# Minibinder substitutions against an Actinomycetes thioesterase domain-containing protein

The target was a thioesterase domain-containing protein from Actinomycetes.

Target sequence: MSTDAGELRDLLESGALSAGLGETMGIEITEATAERVVGRMPVEGNRQPFGLLHGGASCVLAESLGSIGSSIHAHGFDRIAVGIEINATHHRSAVEGHVTGVATPVHLGRTLSTWEIVITDDQGRKVCTSRLTCMLRDKPNGASQGT

Starting binder: GHYHHKNGDYDLEIELKPNGLIIVYLAVKNSSEETMKKILEEVRKVVKELARKAEDKSALRGLLVLKGLNNEQTDQVKAVATEAIEEVKAEQ

Predicted structure:
């Protein structure tokens, strides 16, 4: 029998914050709700060839945060969230330390979930702004029968 | 390390992972001022208790997974959990 807190744990463990690319890049999530997702990422290990934080790494952070928010939202409809579009604008280089991303909803619908992500350096300056759109889909059938 | 308390107003679960991550799962049904006070006191107490059990306290950090609270109330929970963790780290 699951509890309300148990449902949150199941959501987290089912893949919203699971291991993979985010773990490899050192992404740490510190807050996850249907209204705000917060995480941080080190510059070290995520540098582009000239030694600055790779712009693509910022995109991965943005995707991670927005996908978590979308997954929490989709869970309320017993659905899953699949990313279908991300955009990003890189405003400032990050040279050391960490960046922090804050994702907040732009639109939370039954079929689409759109989140804005603002990524800042340790001094609070904007490094990247991004928008992620996810599509909500029904969970796949578990049967593996042929025709 | 695991703690679970559910009542008619909220459902709180707090877990200490082997890697030092303390996760606060909190679902709130009624967020009155009195209920928030109880939640904040309980979170502070339990997070501190669990943090003291960690093998490597330098690796302690928190994650909040919440529903039923607004952003200001979420910030309050985050603050007390963070303070509890930092207090334990400072004891080393």
């Amino acid at each position: 029998m699951s509890t309300d807190a148990g449902e949150l744990r199941d959501l987290l463990e089912s893949g919203a914050l699971s291991a993979g690319l985010g773990e490899t890049m050192g992404i740490e999530i510190t807050e996850a709700t249907a209204e705000r997702v917060v995480g941080r990422m080190p510059v070290e290990g995520n540098r582009q060839p000239f030694g600055l934080l790779h712009g693509g790494a910022s995109c991965v952070l943005a995707e991670s945060l927005g996908s978590i928010g979308s997954s929490i939202h989709a869970h309320g409809f017993d659905r899953i969230a699949v990313g279908i579009e991300i955009n990003a604008t890189h405003h400032r280089s990050a040279v050391e330390g960490h960046v922090t991303g804050v994702a907040t909803p732009v639109h939370l619908g039954r079929t689409l979930s759109t989140w804005e992500i603002v990524i800042t350096d340790d001094q609070g300056r904007k490094v990247c702004t991004s928008r992620l759109t996810c599509m909500l889909r029904d969970k796949p059938n578990g049967a593996s029968q042929g025709t | 390390g695991h703690y679970h308390h559910k009542n008619g107003d909220y459902d709180l679960e707090i877990e200490l992972k082997p890697n030092g991550l303390i996760i606060v799962y909190l679902a709130v049904k009624n967020s009155s001022e009195e209920t928030m006070k109880k939640i904040l006191e309980e979170v502070r107490k339990v997070v501190k208790e669990l943090a003291r059990k960690a093998e490597d306290k330098s690796a302690l950090r928190g994650l909040l997974v919440l529903k039923g609270l607004n952003n200001e109330q979420t910030d309050q929970v985050k603050a007390v959990a963070t303070e509890a963790i930092e207090e334990v780290k400072a004891e080393q």

Every structure and binding outcome here was computed rather than measured.

## The target helix around Arg9

Introducing Tyr25 to Phe into the binder left its predicted affinity about the same. On binder strand 3, Tyr25 lay against target Leu8, Arg9 and Leu12. Phe kept all three and added Ala5, suggesting that the hydroxyl contributed little. The parent sequence kept Tyr.

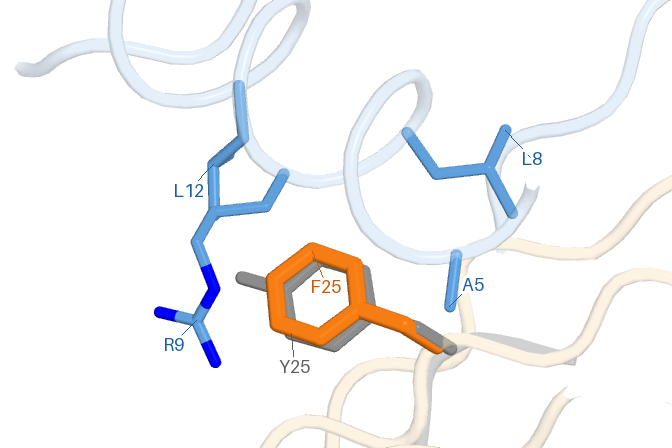
Tyr25 to Phe, with the old side chain gray, the new one orange, and target Ala5, Leu8, Arg9 and Leu12 blue. These views use one predicted model apiece and draw its polar contacts as dashes; the discussion ignores those that don't recur across predictions.

The Glu13 to Leu mutant was predicted to bind better and became the parent sequence. On strand 2, Glu13 had formed a salt bridge with target Arg9, whereas Leu rested against that residue. Arginine has a long nonpolar stem, and covering it may have been worth more than an exposed charge pair.

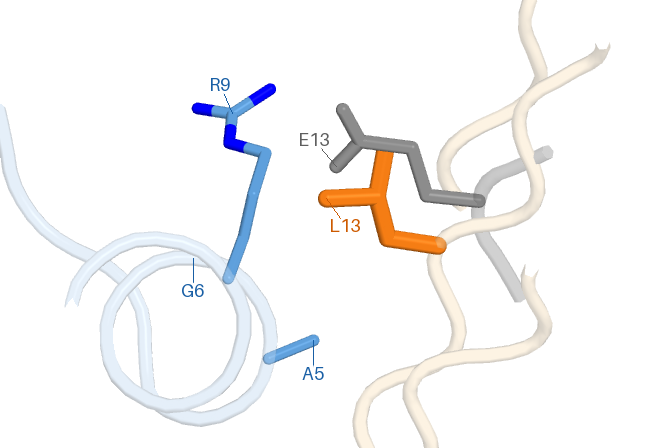
Glu13 to Leu, with target Ala5, Gly6 and Arg9.

## Along the paired strands

Changing Leu63 to Asn made predicted binding no different, so Leu stayed. On strand 4, it contacted target Leu12, Ile29 and Thr30. Asn still touched Thr30 and hydrogen-bonded to target Glu28 and the Ile29 backbone, which plausibly offset the lost packing.

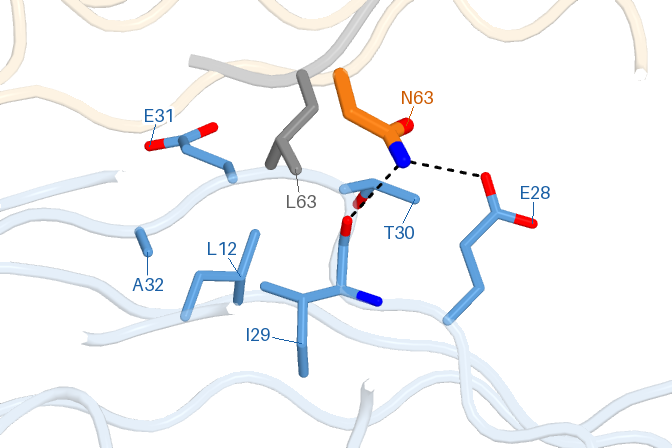
Leu63 to Asn, with target Leu12 and Glu28 through Ala32.

Introducing Gly62 to Leu raised predicted affinity, and the substitution was carried forward. Gly only grazed target Thr30, and Leu only grazed Ile29 and Thr30, while binder Lys78 lost its salt bridge to target Glu31. These contacts did not explain the gain, though replacing a flexible glycine may have steadied strand 4.

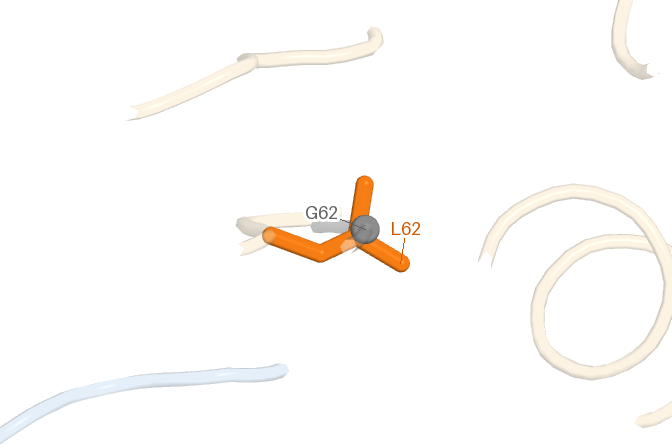
Gly62 to Leu, with no target residue near enough to draw.

The Leu64 to Ala mutant showed no clear predicted gain or loss and was set aside. Both residues hydrogen-bonded to target Thr30 and Ala32, backbone to backbone, so this strand pairing apparently did not need the larger side chain. Binder Lys78 also regained its salt bridge.

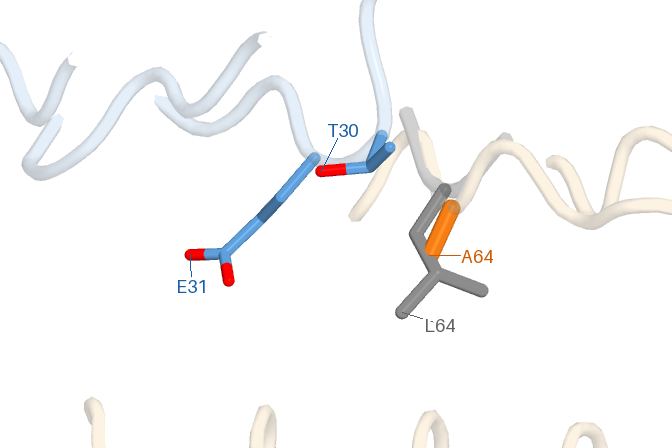
Leu64 to Ala, with target Thr30 and Glu31.

Changing Lys67 to Tyr made predicted binding stronger, and Tyr joined the parent sequence. From strand 4, Lys had contacted only target Leu8, while the ring also reached Thr3 and Ile72. That broader packing probably helped, as may a new salt bridge between binder Lys6 and target Asp4.

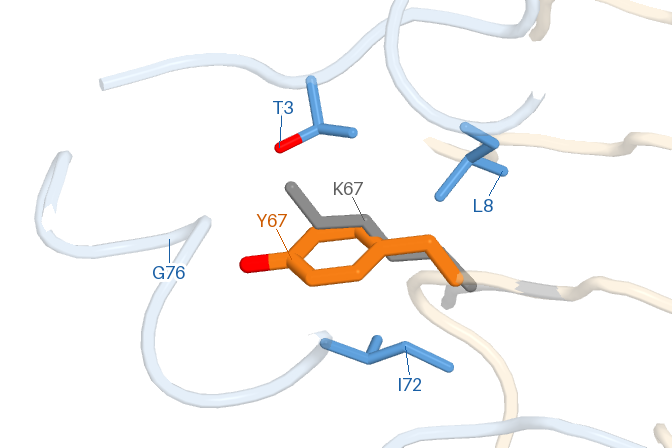
Lys67 to Tyr, with target Thr3, Leu8, Ile72 and Gly76.

## The charged edges

Introducing Asp11 to Tyr sharply lowered predicted affinity, so Asp stayed. Despite lying near the like charge of target Asp4, this strand 2 aspartate hydrogen-bonded to the backbone of target Ala5. Tyr still touched both residues but lost the bond, a likely reason for the decline.

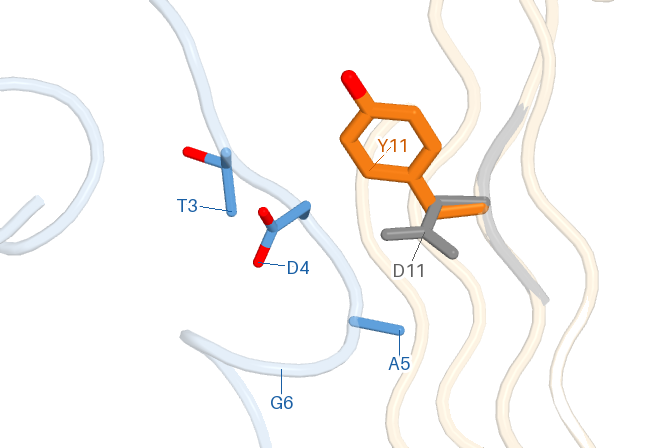
Asp11 to Tyr, with target Thr3 through Gly6.

The mutant combining Arg61 to Tyr and Leu62 to Ser was predicted to bind far worse and was dropped. Tyr61 replaced a salt bridge to target Glu28 with simple packing, Ser62 had as little contact as Leu, and binder Tyr67 lost target Ile72. Either strand 4 substitution, or both, could have been responsible.

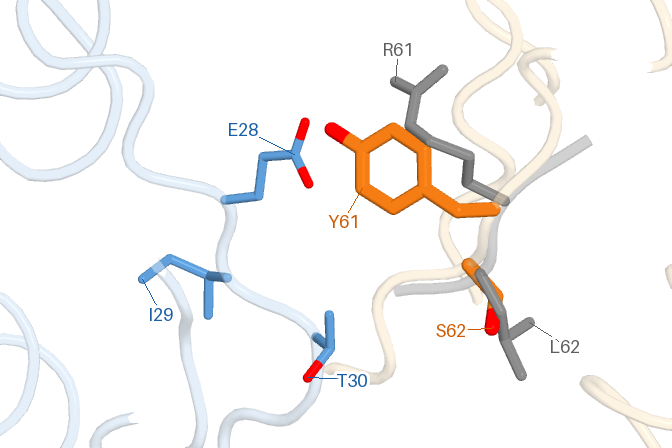
Arg61 to Tyr and Leu62 to Ser, with target Glu28, Ile29 and Thr30.

Changing Asp75 to Glu made predicted binding weaker, and it was not kept. On binder helix 2, Asp75 formed a salt bridge with target Arg36. Glu lost it while remaining near the negative charge of target Glu31. Binder Asn71 and Thr74 also lost their respective contacts with Arg36 and Glu31, suggesting that the longer side chain fitted poorly.

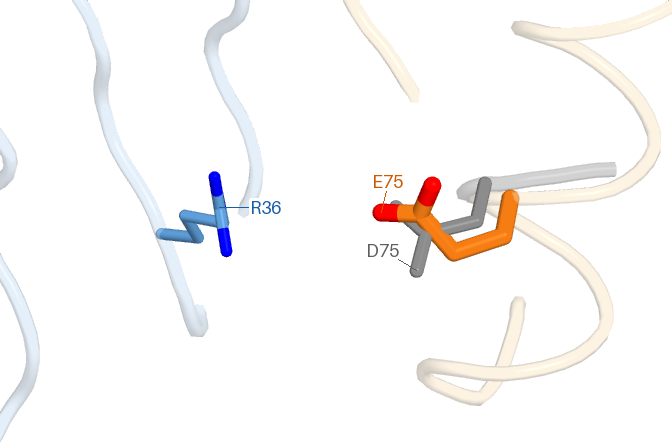
Asp75 to Glu, with target Arg36.

Introducing Asp11 to Ile greatly reduced predicted affinity, and the mutant was discarded. Its modelled placement was too uncertain for contacts to be read. An Ile side chain cannot make Asp's hydrogen bond to target Ala5, however, so the result was consistent with the Tyr mutant.

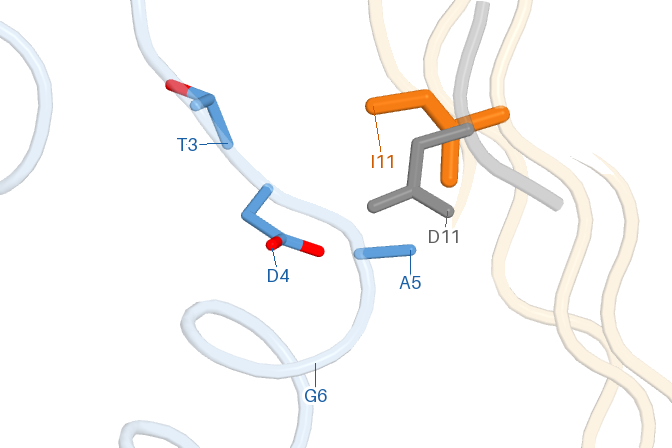
Asp11 to Ile, with target Thr3 through Gly6.

The mutant pairing Leu13 to Arg with Asp75 to Ile bound far worse in the predictions and was dropped. Arg13 put a positive charge beside target Arg9, while Ile75 gave up the salt bridge to target Arg36 and found no stable partner. Binder Asn71 lost Arg36 too. Both substitutions looked unfavorable, but their costs could not be separated.

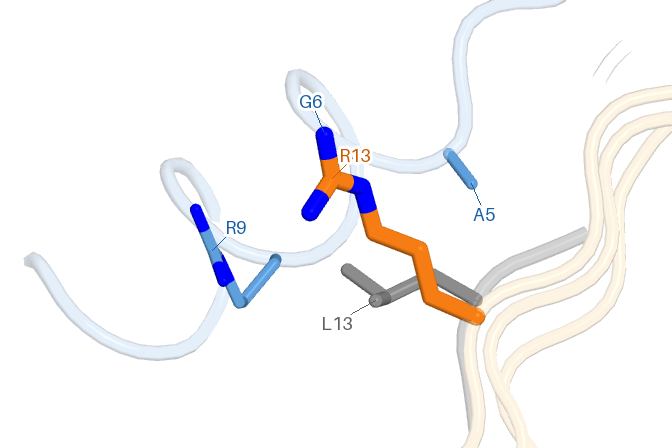
Leu13 to Arg, with target Ala5, Gly6 and Arg9.

## Near the target's N-terminus

Changing Ala27 to Asn together with Tyr67 to Ile made predicted binding much weaker, and neither was kept. On strand 3, Asn27 traded packing against target Asp4 for a hydrogen bond to the Thr3 backbone. Ile67 retained target Leu8 but lost Thr3 and Ile72. Reduced packing may have outweighed the new bond, though contacts shifted elsewhere too and neither substitution was tested alone.

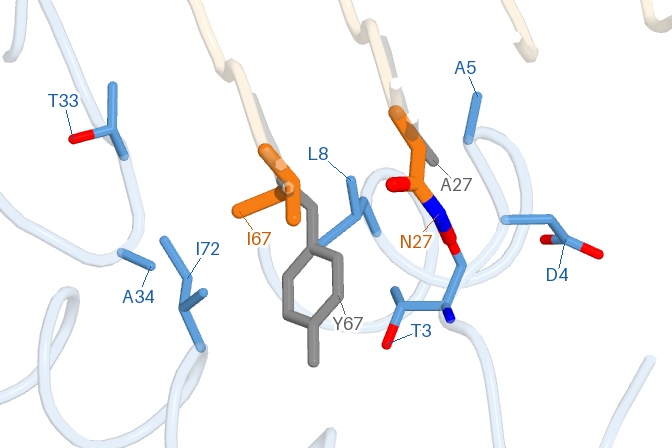
Ala27 to Asn and Tyr67 to Ile, with target residues including Thr3, Asp4, Leu8 and Ile72.

Introducing Ala27 to Val and Leu66 to Ala raised predicted affinity, and both entered the parent sequence. Val27 touched target Thr3 as well as Asp4. On strand 4, Ala66 lost contact with target Thr33 but preserved the backbone bond to Ala32. Binder Leu63 gained target Leu17 and Glu31, and binder Val65 gained Leu12, while a few other contacts lapsed. The sheet may have settled more favorably, but neither substitution could be credited alone.

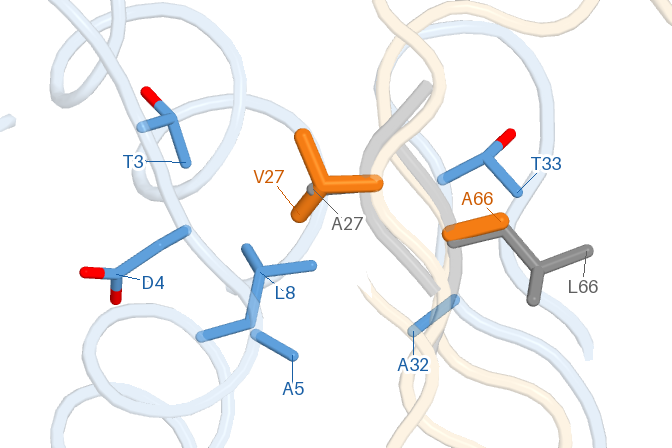
Ala27 to Val and Leu66 to Ala, with target residues including Thr3, Asp4, Ala32 and Thr33.

## Across the binder's sheet

The Leu63 to Glu mutant was predicted to bind far worse and was dropped. Leu63 by then contacted target Leu17, Ile29, Thr30 and Glu31, of which Glu kept only Ile29. Since neutral Asn had been tolerated earlier, the likely problem was losing packing without compensating hydrogen bonds while adding negative charge beside an acidic target strand.

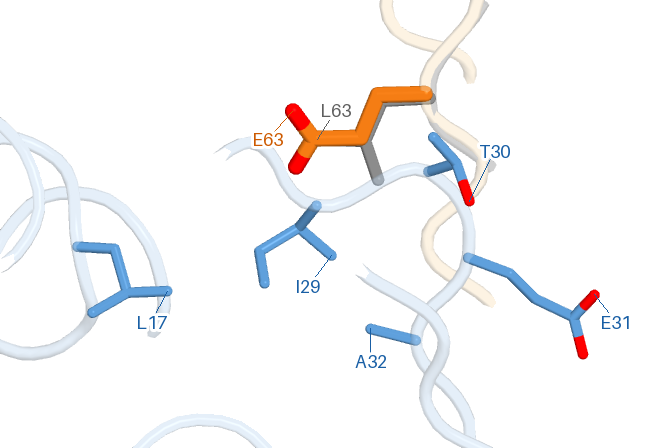
Leu63 to Glu, with target Leu17 and Ile29 through Ala32.

Changing Leu13 to Phe made no appreciable difference to predicted binding, so Leu stayed. Phe lost target Ala5 but still lay against Arg9, supporting the idea that nonpolar contact with that arginine suited this position.

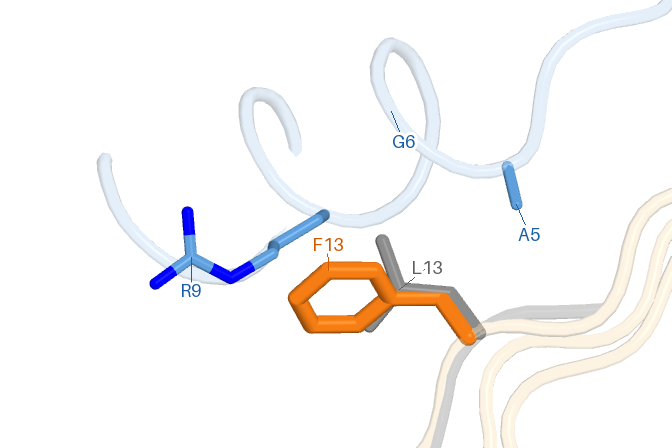
Leu13 to Phe, with target Ala5, Gly6 and Arg9.

Introducing His2 to Gln and Tyr67 to Leu left predicted affinity about level, and the parent sequence was unchanged. On strand 1, both His2 and Gln2 merely brushed target Arg9. Tyr67 had contacted target Thr3, Ile72 and Gly76, whereas Leu met Met1, Thr3 and Leu8, possibly an equivalent packing arrangement.

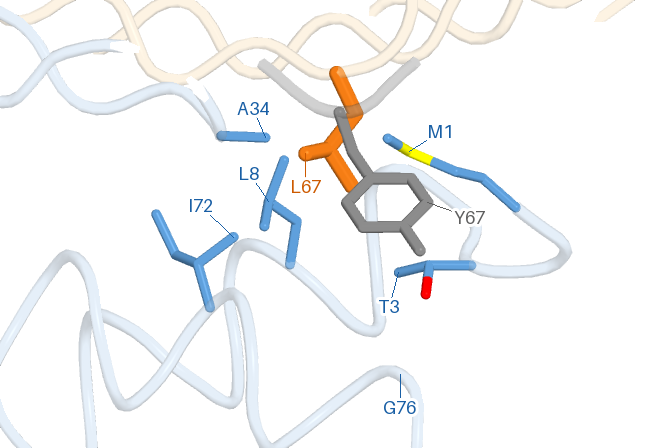
Tyr67 to Leu, with target Met1, Thr3, Leu8, Ala34, Ile72 and Gly76.

The Arg61 to His mutant brought no clear predicted gain or loss and was not adopted. His lost the salt bridge to target Glu28 and made no consistent contact. That bridge therefore seemed dispensable, hinting that the earlier decline with Tyr61 and Ser62 arose from the Tyr itself or from replacing Leu62.

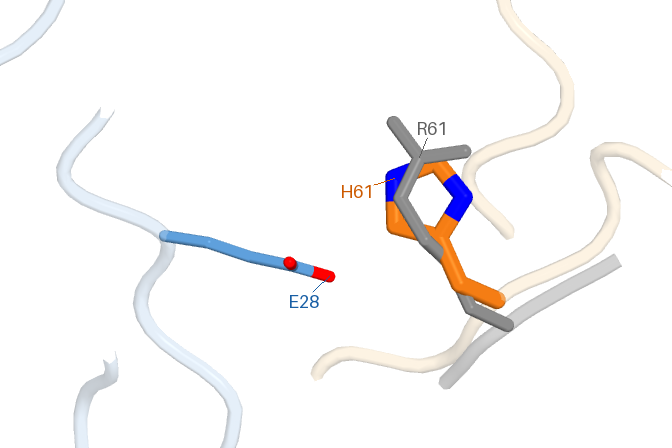
Arg61 to His, with target Glu28.

## What this target wants from a binder

The best design carried Glu13 to Leu, Ala27 to Val, Gly62 to Leu, Leu66 to Ala and Lys67 to Tyr. It had a confidently modelled interface and was predicted to bind far better than the starting binder.

Final binder: GHYHHKNGDYDLLIELKPNGLIIVYLVVKNSSEETMKKILEEVRKVVKELARKAEDKSALRLLLVAYGLNNEQTDQVKAVATEAIEEVKAEQ

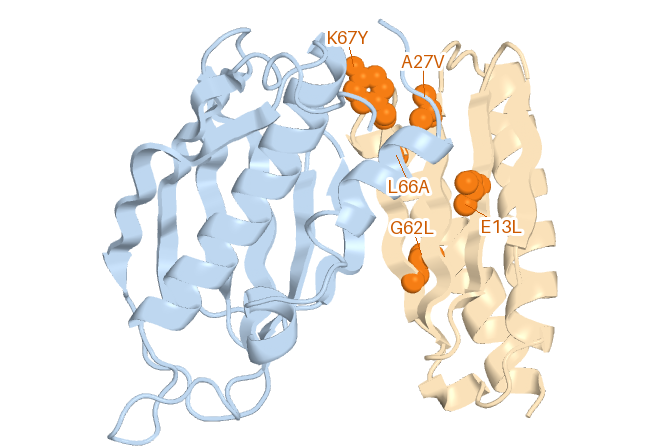
The final complex, with the target pale blue, the binder pale orange and side chains differing from the start as orange spheres.

The predictions favored a binder strand paired with target Thr30 and Ala32 through the backbone at positions 64 and 66, where Ala sufficed. Alongside it, they favored Leu over Gly at 62 and accepted Leu or neutral, hydrogen-bonding Asn at 63. Facing the target's first helix and N-terminus, they favored nonpolar surface on the binder: Leu or Phe at 13, Tyr or Phe at 25, Tyr or perhaps Leu at 67, and Val27 in combination with Ala66.

Among polar residues, they favored keeping binder Asp11 for the target's Ala5 backbone and binder Asp75 for target Arg36, while the salt bridge from binder Arg61 appeared optional. They argued against bulky replacements at 11, negative charge at 63 and even the conservative Glu at 75. Positive charge at 13, beside target Arg9, also looked worth avoiding, though that evidence came only from a double mutant.